The target is a proline dehydrogenase family protein from Escherichia coli, possibly just one domain of it. The site is a largely hydrophobic helix together with the neighbouring strand and loops.

Target sequence: PGPRPSISIKLSALHPRYEVAQRERVLSELFANVLELAVRARKLNVGITIDAEEADRLELSLELYEKLMRDPAIAGWGEFGLDIQAYSKRCLPVLVWLTLLGRELGARIPLRLVKG

The binder is a 126-residue nanobody, starting from: QVQLVESGGGLVQAGDSLRLSCAASGRTSSIRIMAWFRQAPGKEREFVAAILTSSDSTYYADSVRGRFTISKDNAKNTVNLRMNSLKSEDTAIYYCAAFDLYGVGGGDLTIGDIYWGQGTQVTVSS

The two are predicted to dock like this:
């Protein structure tokens, strides 16, 4: 009974060098860290929402999110979502992209629109 | 259930302008994004432009930025696409799309369905 609990994760808190210039390294290492947390959260029935960072890190965050959504451990879960900055000029294209992704995967994508 | 009806397509010459309209009806309260996509023969459907229903925020594909303008008329539940400086590459069936994002409690949202119109043909001759 009541709302399902969830937590929001800032990717920079999980990887000390979360920078666009180190894309391959960041994706490999951060993917493992987030996947481990997500598997634990799924077992505890606690949702996770990734903070899709602003500006320079947005594309990397979305690439990571898609890779995780396609992983068998996350697929079909429905409680792995994304926080989006509501007043970012990139909010609209991200929402379009997420909707297309969710339809492709047949997946529920929880969203939080946050103010900045 | 949301129904979308496009209008305004036709045959024009390169350099001309054309205005497409999309009328939305039905259960539109959770529709947060209206968009235009297009599909040329032999190609996949591609994004053209989008607008948030709650603001004037817009987004355009690189191929049309500066030439096309998406706008909305909330009183008439319509979205428009003004297409200037048309090129033969713009020839396609243009589809209106409505993106459903709905609340699930506690202020959170989730991705819903995409509703599509039947499409309207735009043909640009050289």
């Amino acid at each position: 009974p009541g709302p399902r609990p969830s937590i929001s994760i800032k990717l920079s808190a999980l990887h000390p060098r979360y920078e666009v210039a180190q894309r391959e390294r960041v994706l490999s290492e951060l993917f493992a860290n987030v996947l481990e947390l997500a598997v634990r959260a799924r077992k505890l029935n606690v949702g996770i929402t990734i903070d899709a960072e602003e500006a320079d890190r947005l594309e990397l965050s979305l690439e990571l999110y898609e890779k995780l959504m396609r992983d068998p451990a996350i697929a079909g879960w429905g409680e792995f979502g994304l926080d989006i900055q509501a007043y970012s000029k990139r909010c609209l294209p991200v929402l379009v992209w997420l909707t297309l992704l969710g339809r492709e995967l047949g997946a529920r994508i929880p969203l939080r629109l946050v103010k900045g | 259930q949301v129904q979308l009806v496009e209008s305004g397509g036709g045959l024009v010459q390169a350099g001309d302008s054309l205005r497409l309209s999309c009328a939305a009806s039905g259960r539109t309260s959770s529709i947060r994004i209206m968009a235009w996509f297009r599909q040329a023969p032999g190609k996949e459907r591609e994004f053209v432009a989008a607008i948030l229903t709650s603001s004037d925020s817009t987004y355009y594909a690189d191929s049309v930025r500066g030439r096309f303008t998406i706008s909305k008329d909330n009183a008439k539940n319509t979205v428009n696409l003004r297409m200037n400086s048309l090129k033969s590459e713009d020839t396609a069936i243009y589809y209106c799309a409505a993106f459903d994002l709905y609340g699930v409690g506690g202020g959170d949202l989730t991705i819903g369905d995409i509703y599509w119109g039947q499409g309207t043909q735009v043909t640009v001759s050289s």

Numbering runs sequentially along each chain, with no antibody scheme applied. All structures and binding effects here come from computation, not experiment.

At the start, binder Ile33, Phe37, Phe47, Ala50, Leu52 and Tyr59 cover the target helix from Leu92 to Leu100. CDR3 touches the same helix and runs alongside target Ile109 to Leu113. Each mutant is built on and compared with the baseline, the best design so far.

## Mutant 1: positions 57, 110 and 111

This mutant has tryptophan in place of Ser57 in CDR2, and phenylalanine in place of both Thr110 and Ile111 in CDR3. Ser57 grazes target Leu92, and Thr110 hydrogen-bonds to the backbone of target Ile109. Ile111 sits against target Leu98, Thr99, Ile109 and Leu111, pairing backbones with Ile109.

It is expected to be a weaker binder, and no reliable pose emerges. The rings may crowd the interface, but none can be blamed individually.

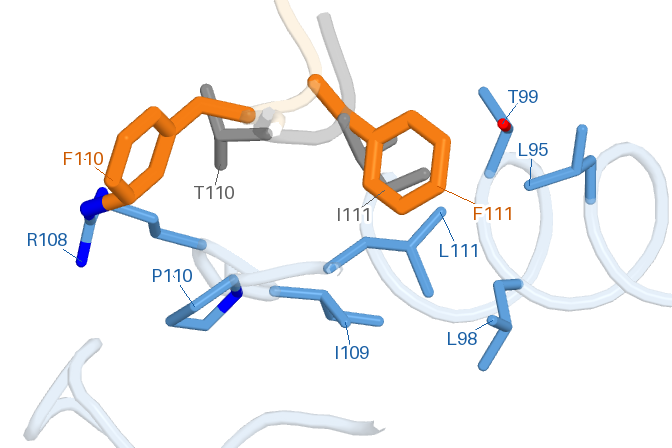
Phenylalanine in place of Thr110 and Ile111 near target Leu98, Thr99 and Ile109, with old side chains gray, new ones orange and the target blue. Dashes in these pictures mark polar contacts in a single prediction; a bond that most other predictions lack is treated as absent in the text.

## Mutant 2: positions 111 and 112

Next come histidine in place of Ile111, which occupies that pocket between helix and strand, and tryptophan in place of Gly112, which brushes target Thr99 and Arg103.

A much weaker binder is expected, with no dependable placement. A polar ring may suit the greasy pocket poorly, or tryptophan may not fit where glycine does.

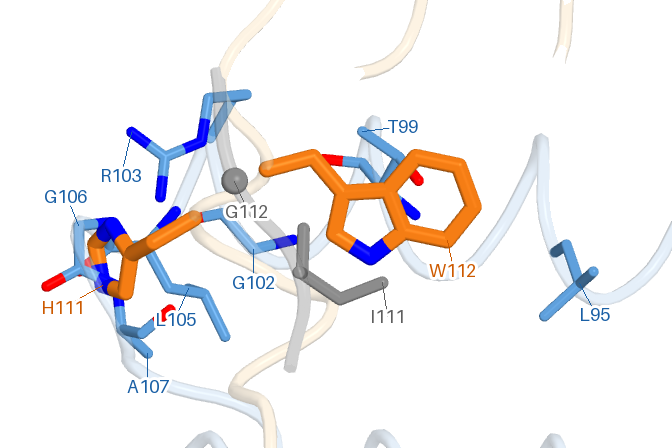
Histidine in place of Ile111 and tryptophan in place of Gly112, overlaid on the earlier pose near target Thr99, Gly102 and Arg103.

## Mutant 3: positions 110 and 111

Here we have arginine in place of Thr110 and threonine in place of Ile111. Both old residues hydrogen-bond to the backbone of target Ile109.

This is expected to be a much stronger binder and becomes the baseline. Arg110 forms a salt bridge with target Glu79, hydrogen-bonds to the backbones of target Gly78 and Arg108, and lies against Arg108 and Pro110. Thr111 keeps isoleucine's contacts and adds a hydrogen bond to the target Ile109 backbone. Binder Tyr102 also meets target Arg108. Arginine's reach and threonine's combination of branched shape and hydroxyl could both contribute.

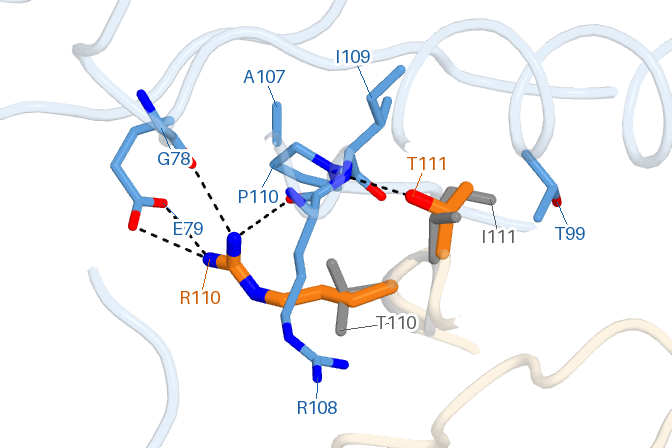
Arginine in place of Thr110 and threonine in place of Ile111, with target Gly78, Glu79, Arg108 and Ile109.

## Mutant 4: positions 52, 59 and 112

The substitutions are phenylalanine in place of Leu52, arginine in place of Tyr59 and glutamate in place of Gly112. In CDR2, Leu52 rests on target Leu92, and Tyr59 on Leu92 and Pro93. Gly112 skims target Thr99, Arg103 and Arg108.

The mutant is expected to be a far weaker binder, and its pose is uncertain. Disturbing the hydrophobic cover over target Leu92 is one possible cause, and losing the glycine is another.

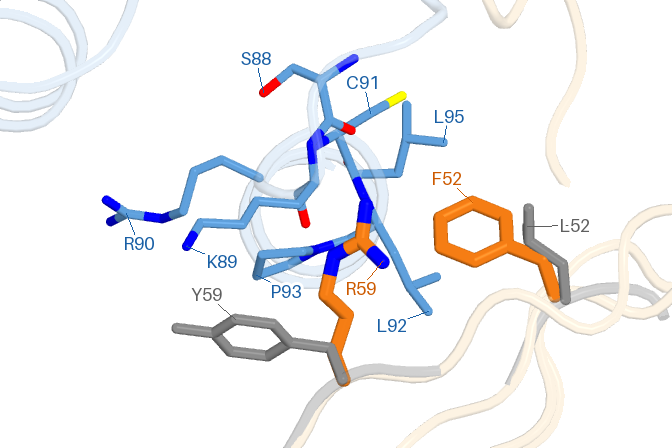
Phenylalanine in place of Leu52 and arginine in place of Tyr59, overlaid on the earlier pose beside target Leu92 and Pro93.

## Mutant 5: positions 100, 102 and 112

CDR3 receives glycine in place of Asp100 and leucine in place of both Tyr102 and Gly112. Asp100 and Gly112 lightly touch target Thr99, while Tyr102 leans on target Arg108.

Again the expectation is a much weaker binder without a trustworthy pose. Tryptophan, glutamate and leucine at 112 all accompany large losses, suggesting that the loop needs glycine's size or flexibility, though none is tested alone.

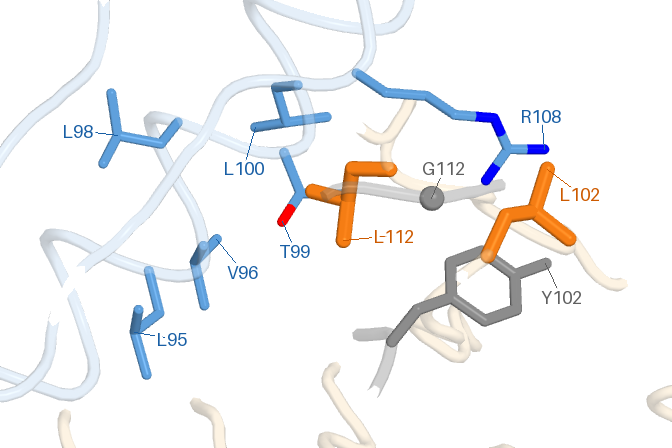
Leucine in place of Tyr102 and Gly112, overlaid on the earlier pose near target Thr99 and Arg108.

## Mutant 6: position 99

The only substitution is methionine in place of Phe99, a CDR3 residue lying against target Val96, Thr99 and Leu100.

Expected to be a stronger binder, this becomes the baseline. Met99 touches the same residues, and binder Thr111 loses contact with target Leu111, so the contacts don't explain the gain. Perhaps a flexible chain fits the helix better than a rigid ring.

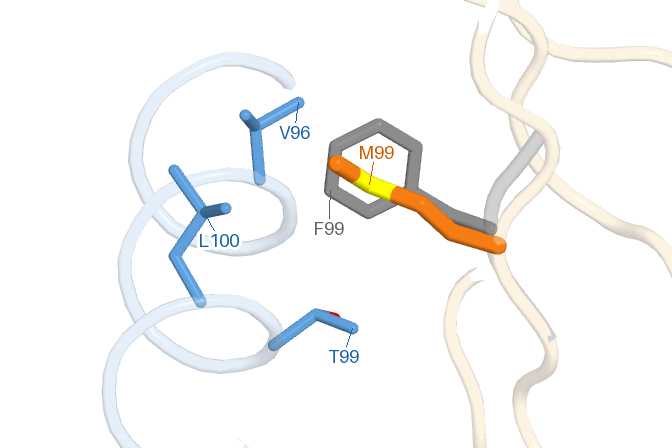
Methionine in place of Phe99, with target Val96, Thr99 and Leu100.

## Mutant 7: position 107

This one has asparagine in place of Gly107, whose backbone hydrogen-bonds to that of target Leu113.

It is expected to bind about equally well, so the baseline stays. Asn107 keeps the pairing and adds a hydrogen bond to the same backbone, which may merely replace one with water.

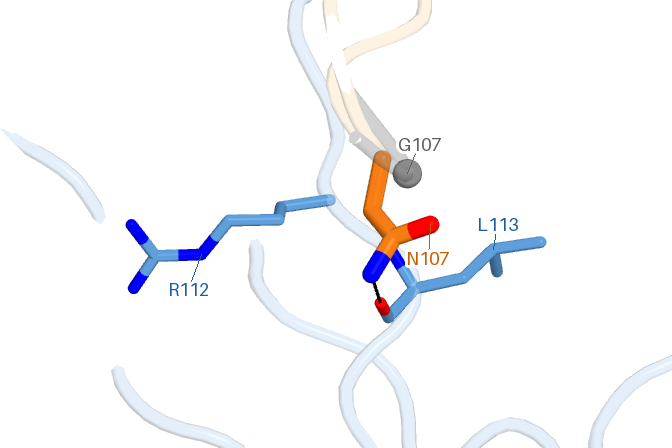
Asparagine in place of Gly107, beside target Arg112 and Leu113.

## Mutant 8: positions 100, 108 and 109

Now there is glutamate in place of Asp100, tryptophan in place of Asp108 and tyrosine in place of Leu109. Asp100 grazes target Thr99, and Asp108 lies against target Arg112. Leu109 touches target Leu111 and Leu113 and pairs backbones with Leu111.

The result is expected to be a stronger binder, and all three substitutions carry forward. Trp108 spreads across target Pro3, Ser6, Thr49, Leu111 and Arg112. Glu100 and Tyr109 repeat their predecessors' contacts, while binder Tyr102 leaves target Arg108. The ring at 108 is a plausible source of the gain, but it is not isolated here.

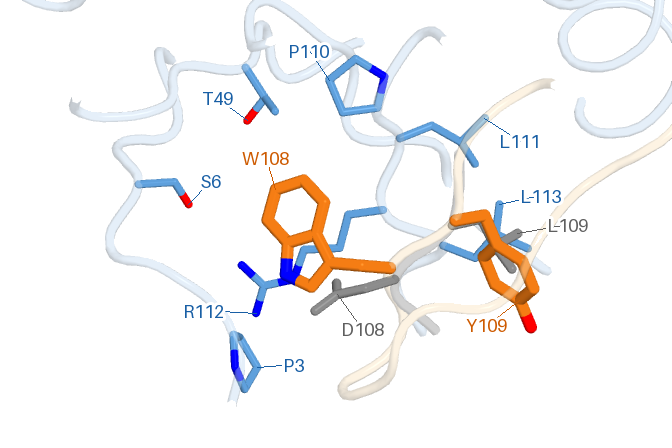
Tryptophan in place of Asp108 and tyrosine in place of Leu109, with target Pro3, Ser6, Thr49 and Leu111 to Leu113.

## Mutant 9: position 109

Alanine goes in place of Tyr109, which contacts target Leu111 and Leu113.

Expected binding is essentially unchanged, and tyrosine stays. Ala109 loses the side-chain packing but retains the backbone bond to target Leu111, so the main chain probably matters most here.

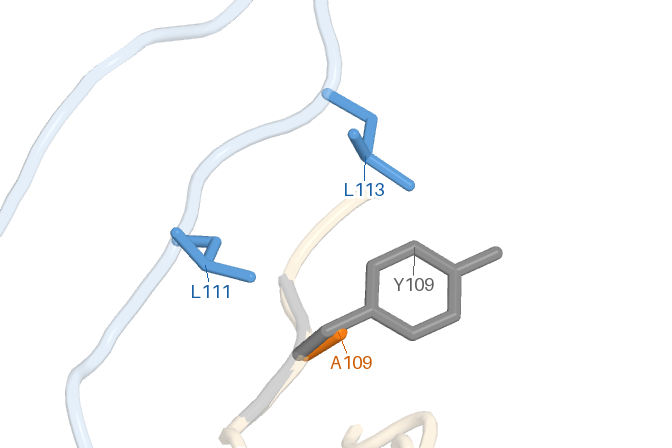
Alanine in place of Tyr109, with target Leu111 and Leu113.

## Mutant 10: positions 106 and 110

This mutant carries serine in place of Gly106, which brushes target Pro3 and Arg112, and isoleucine in place of Arg110. The arginine bonds to target Gly78, Glu79 and Arg108, although it also sits near the like charge of target Arg4.

It is expected to be a much weaker binder. Ser106 makes no lasting contact, and Ile110 moves onto target Leu98 and Thr99, pairing backbones with Ile109. Binder Trp108 now pairs with target Leu111, and binder Gly107 loses its bond to Leu113. The loop seems to slip by one residue, plausibly because the arginine anchor is gone and isoleucine prefers the pocket.

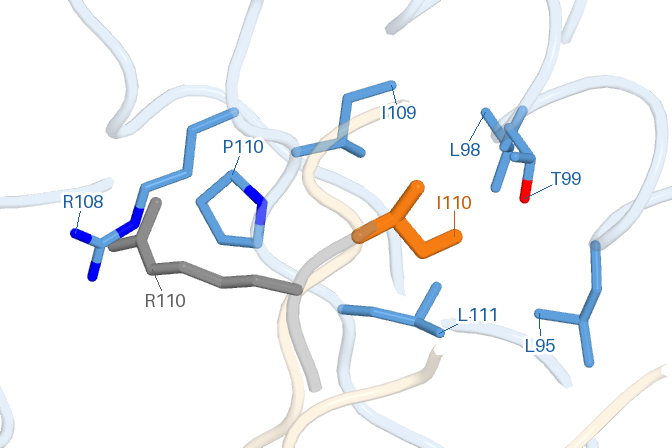
Isoleucine in place of Arg110, with target Leu98, Thr99 and Ile109.

## Mutant 11: positions 106 and 111

Here tyrosine stands in place of Gly106, at the fringe near target Pro3, and arginine in place of Thr111, which nestles against target Leu98, Thr99 and Ile109.

A far weaker binder is expected, and no convincing pose is found. A long, charged side chain probably fits the pocket badly, though tyrosine may contribute.

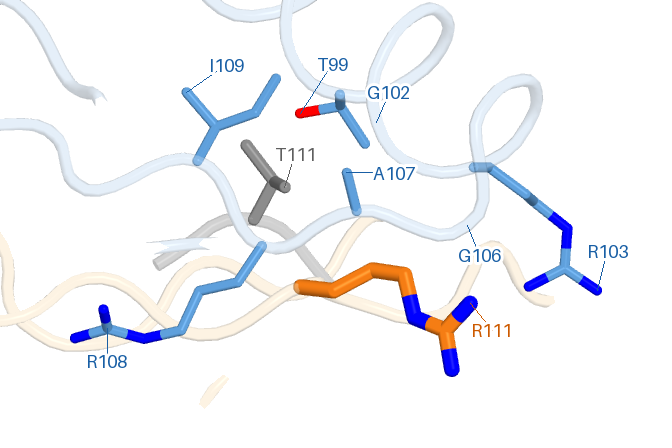
Arginine in place of Thr111, near target Thr99, Arg103 and Ile109.

## Mutant 12: positions 107, 110 and 111

The substitutions are glutamate in place of Gly107, leucine in place of Arg110 and lysine in place of Thr111. The old residues bond to target Leu113, Glu79 and Ile109, respectively.

This is expected to be a weaker binder, and the pose shifts. Leu110 takes over the pocket, Lys111 moves to target Arg108, and Glu107 only grazes target Leu111 and Arg112. Binder Gly106 and Trp108 now pair with target Leu113 and Leu111. As in mutant 10, a hydrophobic residue at 110 seems to draw the loop out of register.

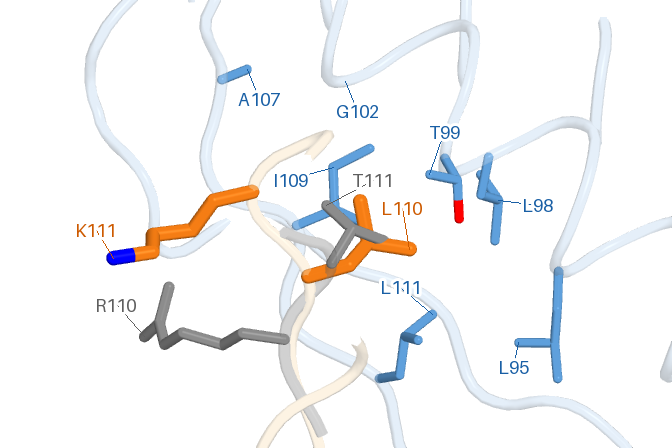
Leucine in place of Arg110 and lysine in place of Thr111, with target Leu98, Thr99, Ile109 and Leu111.

## Mutant 13: position 106

This time it is just leucine in place of Gly106, which skims target Pro3 and Arg112.

The mutant is expected to be a comparable binder, and glycine stays. Leu106 makes the same faint contacts. That tolerance suggests the losses in mutants 10 and 11 come mainly from positions 110 and 111.

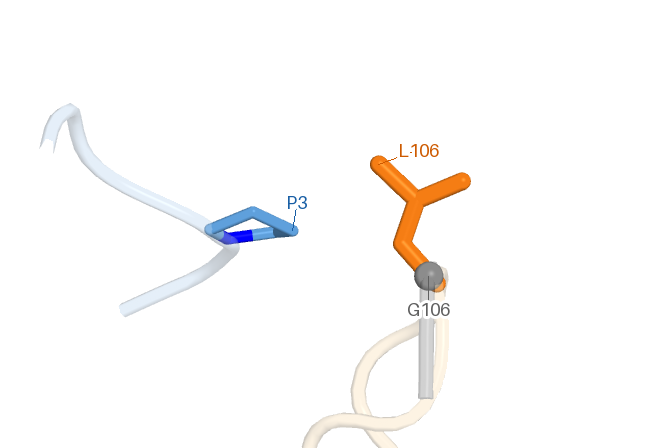
Leucine in place of Gly106, near target Pro3.

## Mutant 14: position 108

Phenylalanine goes in place of Trp108, which covers target Pro3, Ser6, Thr49, Leu111 and Arg112.

No real change in binding is expected, so tryptophan remains. Phe108 packs only against target Arg112. A ring on that arginine may be enough, with tryptophan's wider footprint adding little.

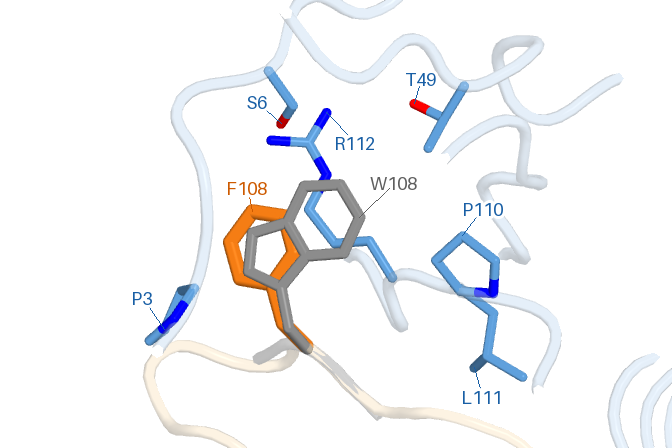
Phenylalanine in place of Trp108, with target Pro3, Ser6, Thr49 and Arg112.

## Mutant 15: position 109

Leucine returns in place of Tyr109, next to target Leu111 and Leu113.

Expected to be neither a stronger nor a weaker binder, it leaves the baseline as is. Leu109 keeps tyrosine's contacts, and binder Trp108 picks up target Pro110. Tyrosine therefore probably contributes little to the gain in mutant 8.

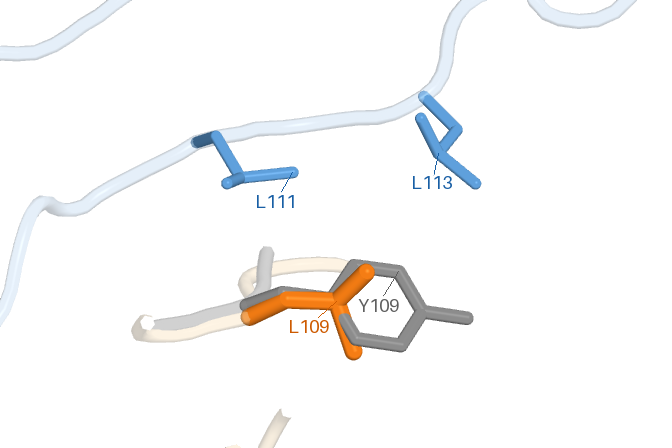
Leucine in place of Tyr109, with target Leu111 and Leu113.

## Mutant 16: position 107

This mutant has isoleucine in place of Gly107, the backbone partner of target Leu113.

It is expected to be a similar binder and is not carried forward. Ile107 preserves the pairing and adds packing on target Arg112. As with asparagine, the backbone bond seems to count for more than the side chain.

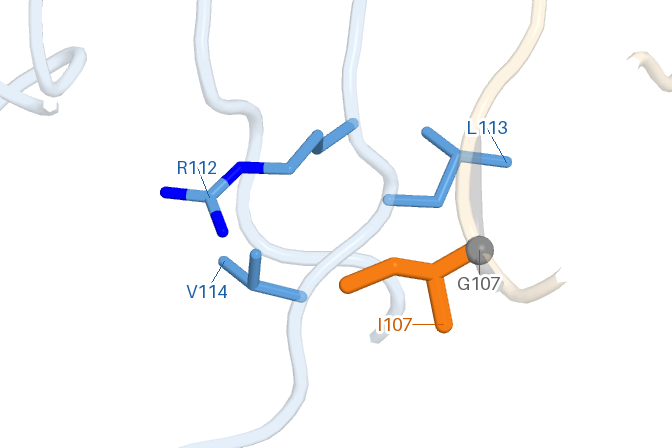
Isoleucine in place of Gly107, with target Arg112, Leu113 and Val114.

## What this target wants

The best design is mutant 8, which has a confidently modelled interface and is expected to be a much stronger binder than the start. Its substituted residues are Met99, Glu100, Trp108, Tyr109, Arg110 and Thr111.

Final sequence: QVQLVESGGGLVQAGDSLRLSCAASGRTSSIRIMAWFRQAPGKEREFVAAILTSSDSTYYADSVRGRFTISKDNAKNTVNLRMNSLKSEDTAIYYCAAMELYGVGGGWYRTGDIYWGQGTQVTVSS

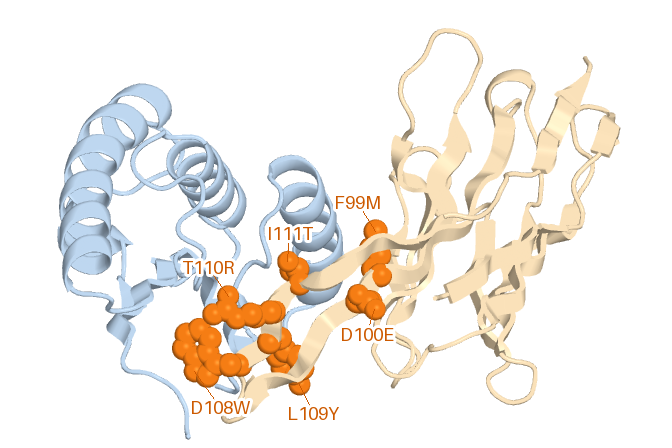
The final complex, with the target pale blue, the binder pale orange and side chains that differ from the start as orange spheres.

The predictions favor a CDR3 that pairs backbones with target Ile109, Leu111 and Leu113, through binder positions 111, 109 and 107. They favor arginine at 110 reaching target Glu79, together with a compact threonine at 111 between helix and strand. Methionine is preferred over phenylalanine at 99, and either tryptophan or phenylalanine serves at 108. Positions 106, 107 and 109 tolerate varied side chains.

The design also retains its largely hydrophobic cover over the target helix, from binder Ile33, Phe37, Phe47, Ala50, Leu52, Tyr59 and Ile114, and a salt bridge from binder Asp113 to target Arg103. Most of these are never varied.

The predictions argue against hydrophobic residues at 110, rings or long charged side chains at 111, and replacing Gly112, although each warning rests on mutants with several substitutions.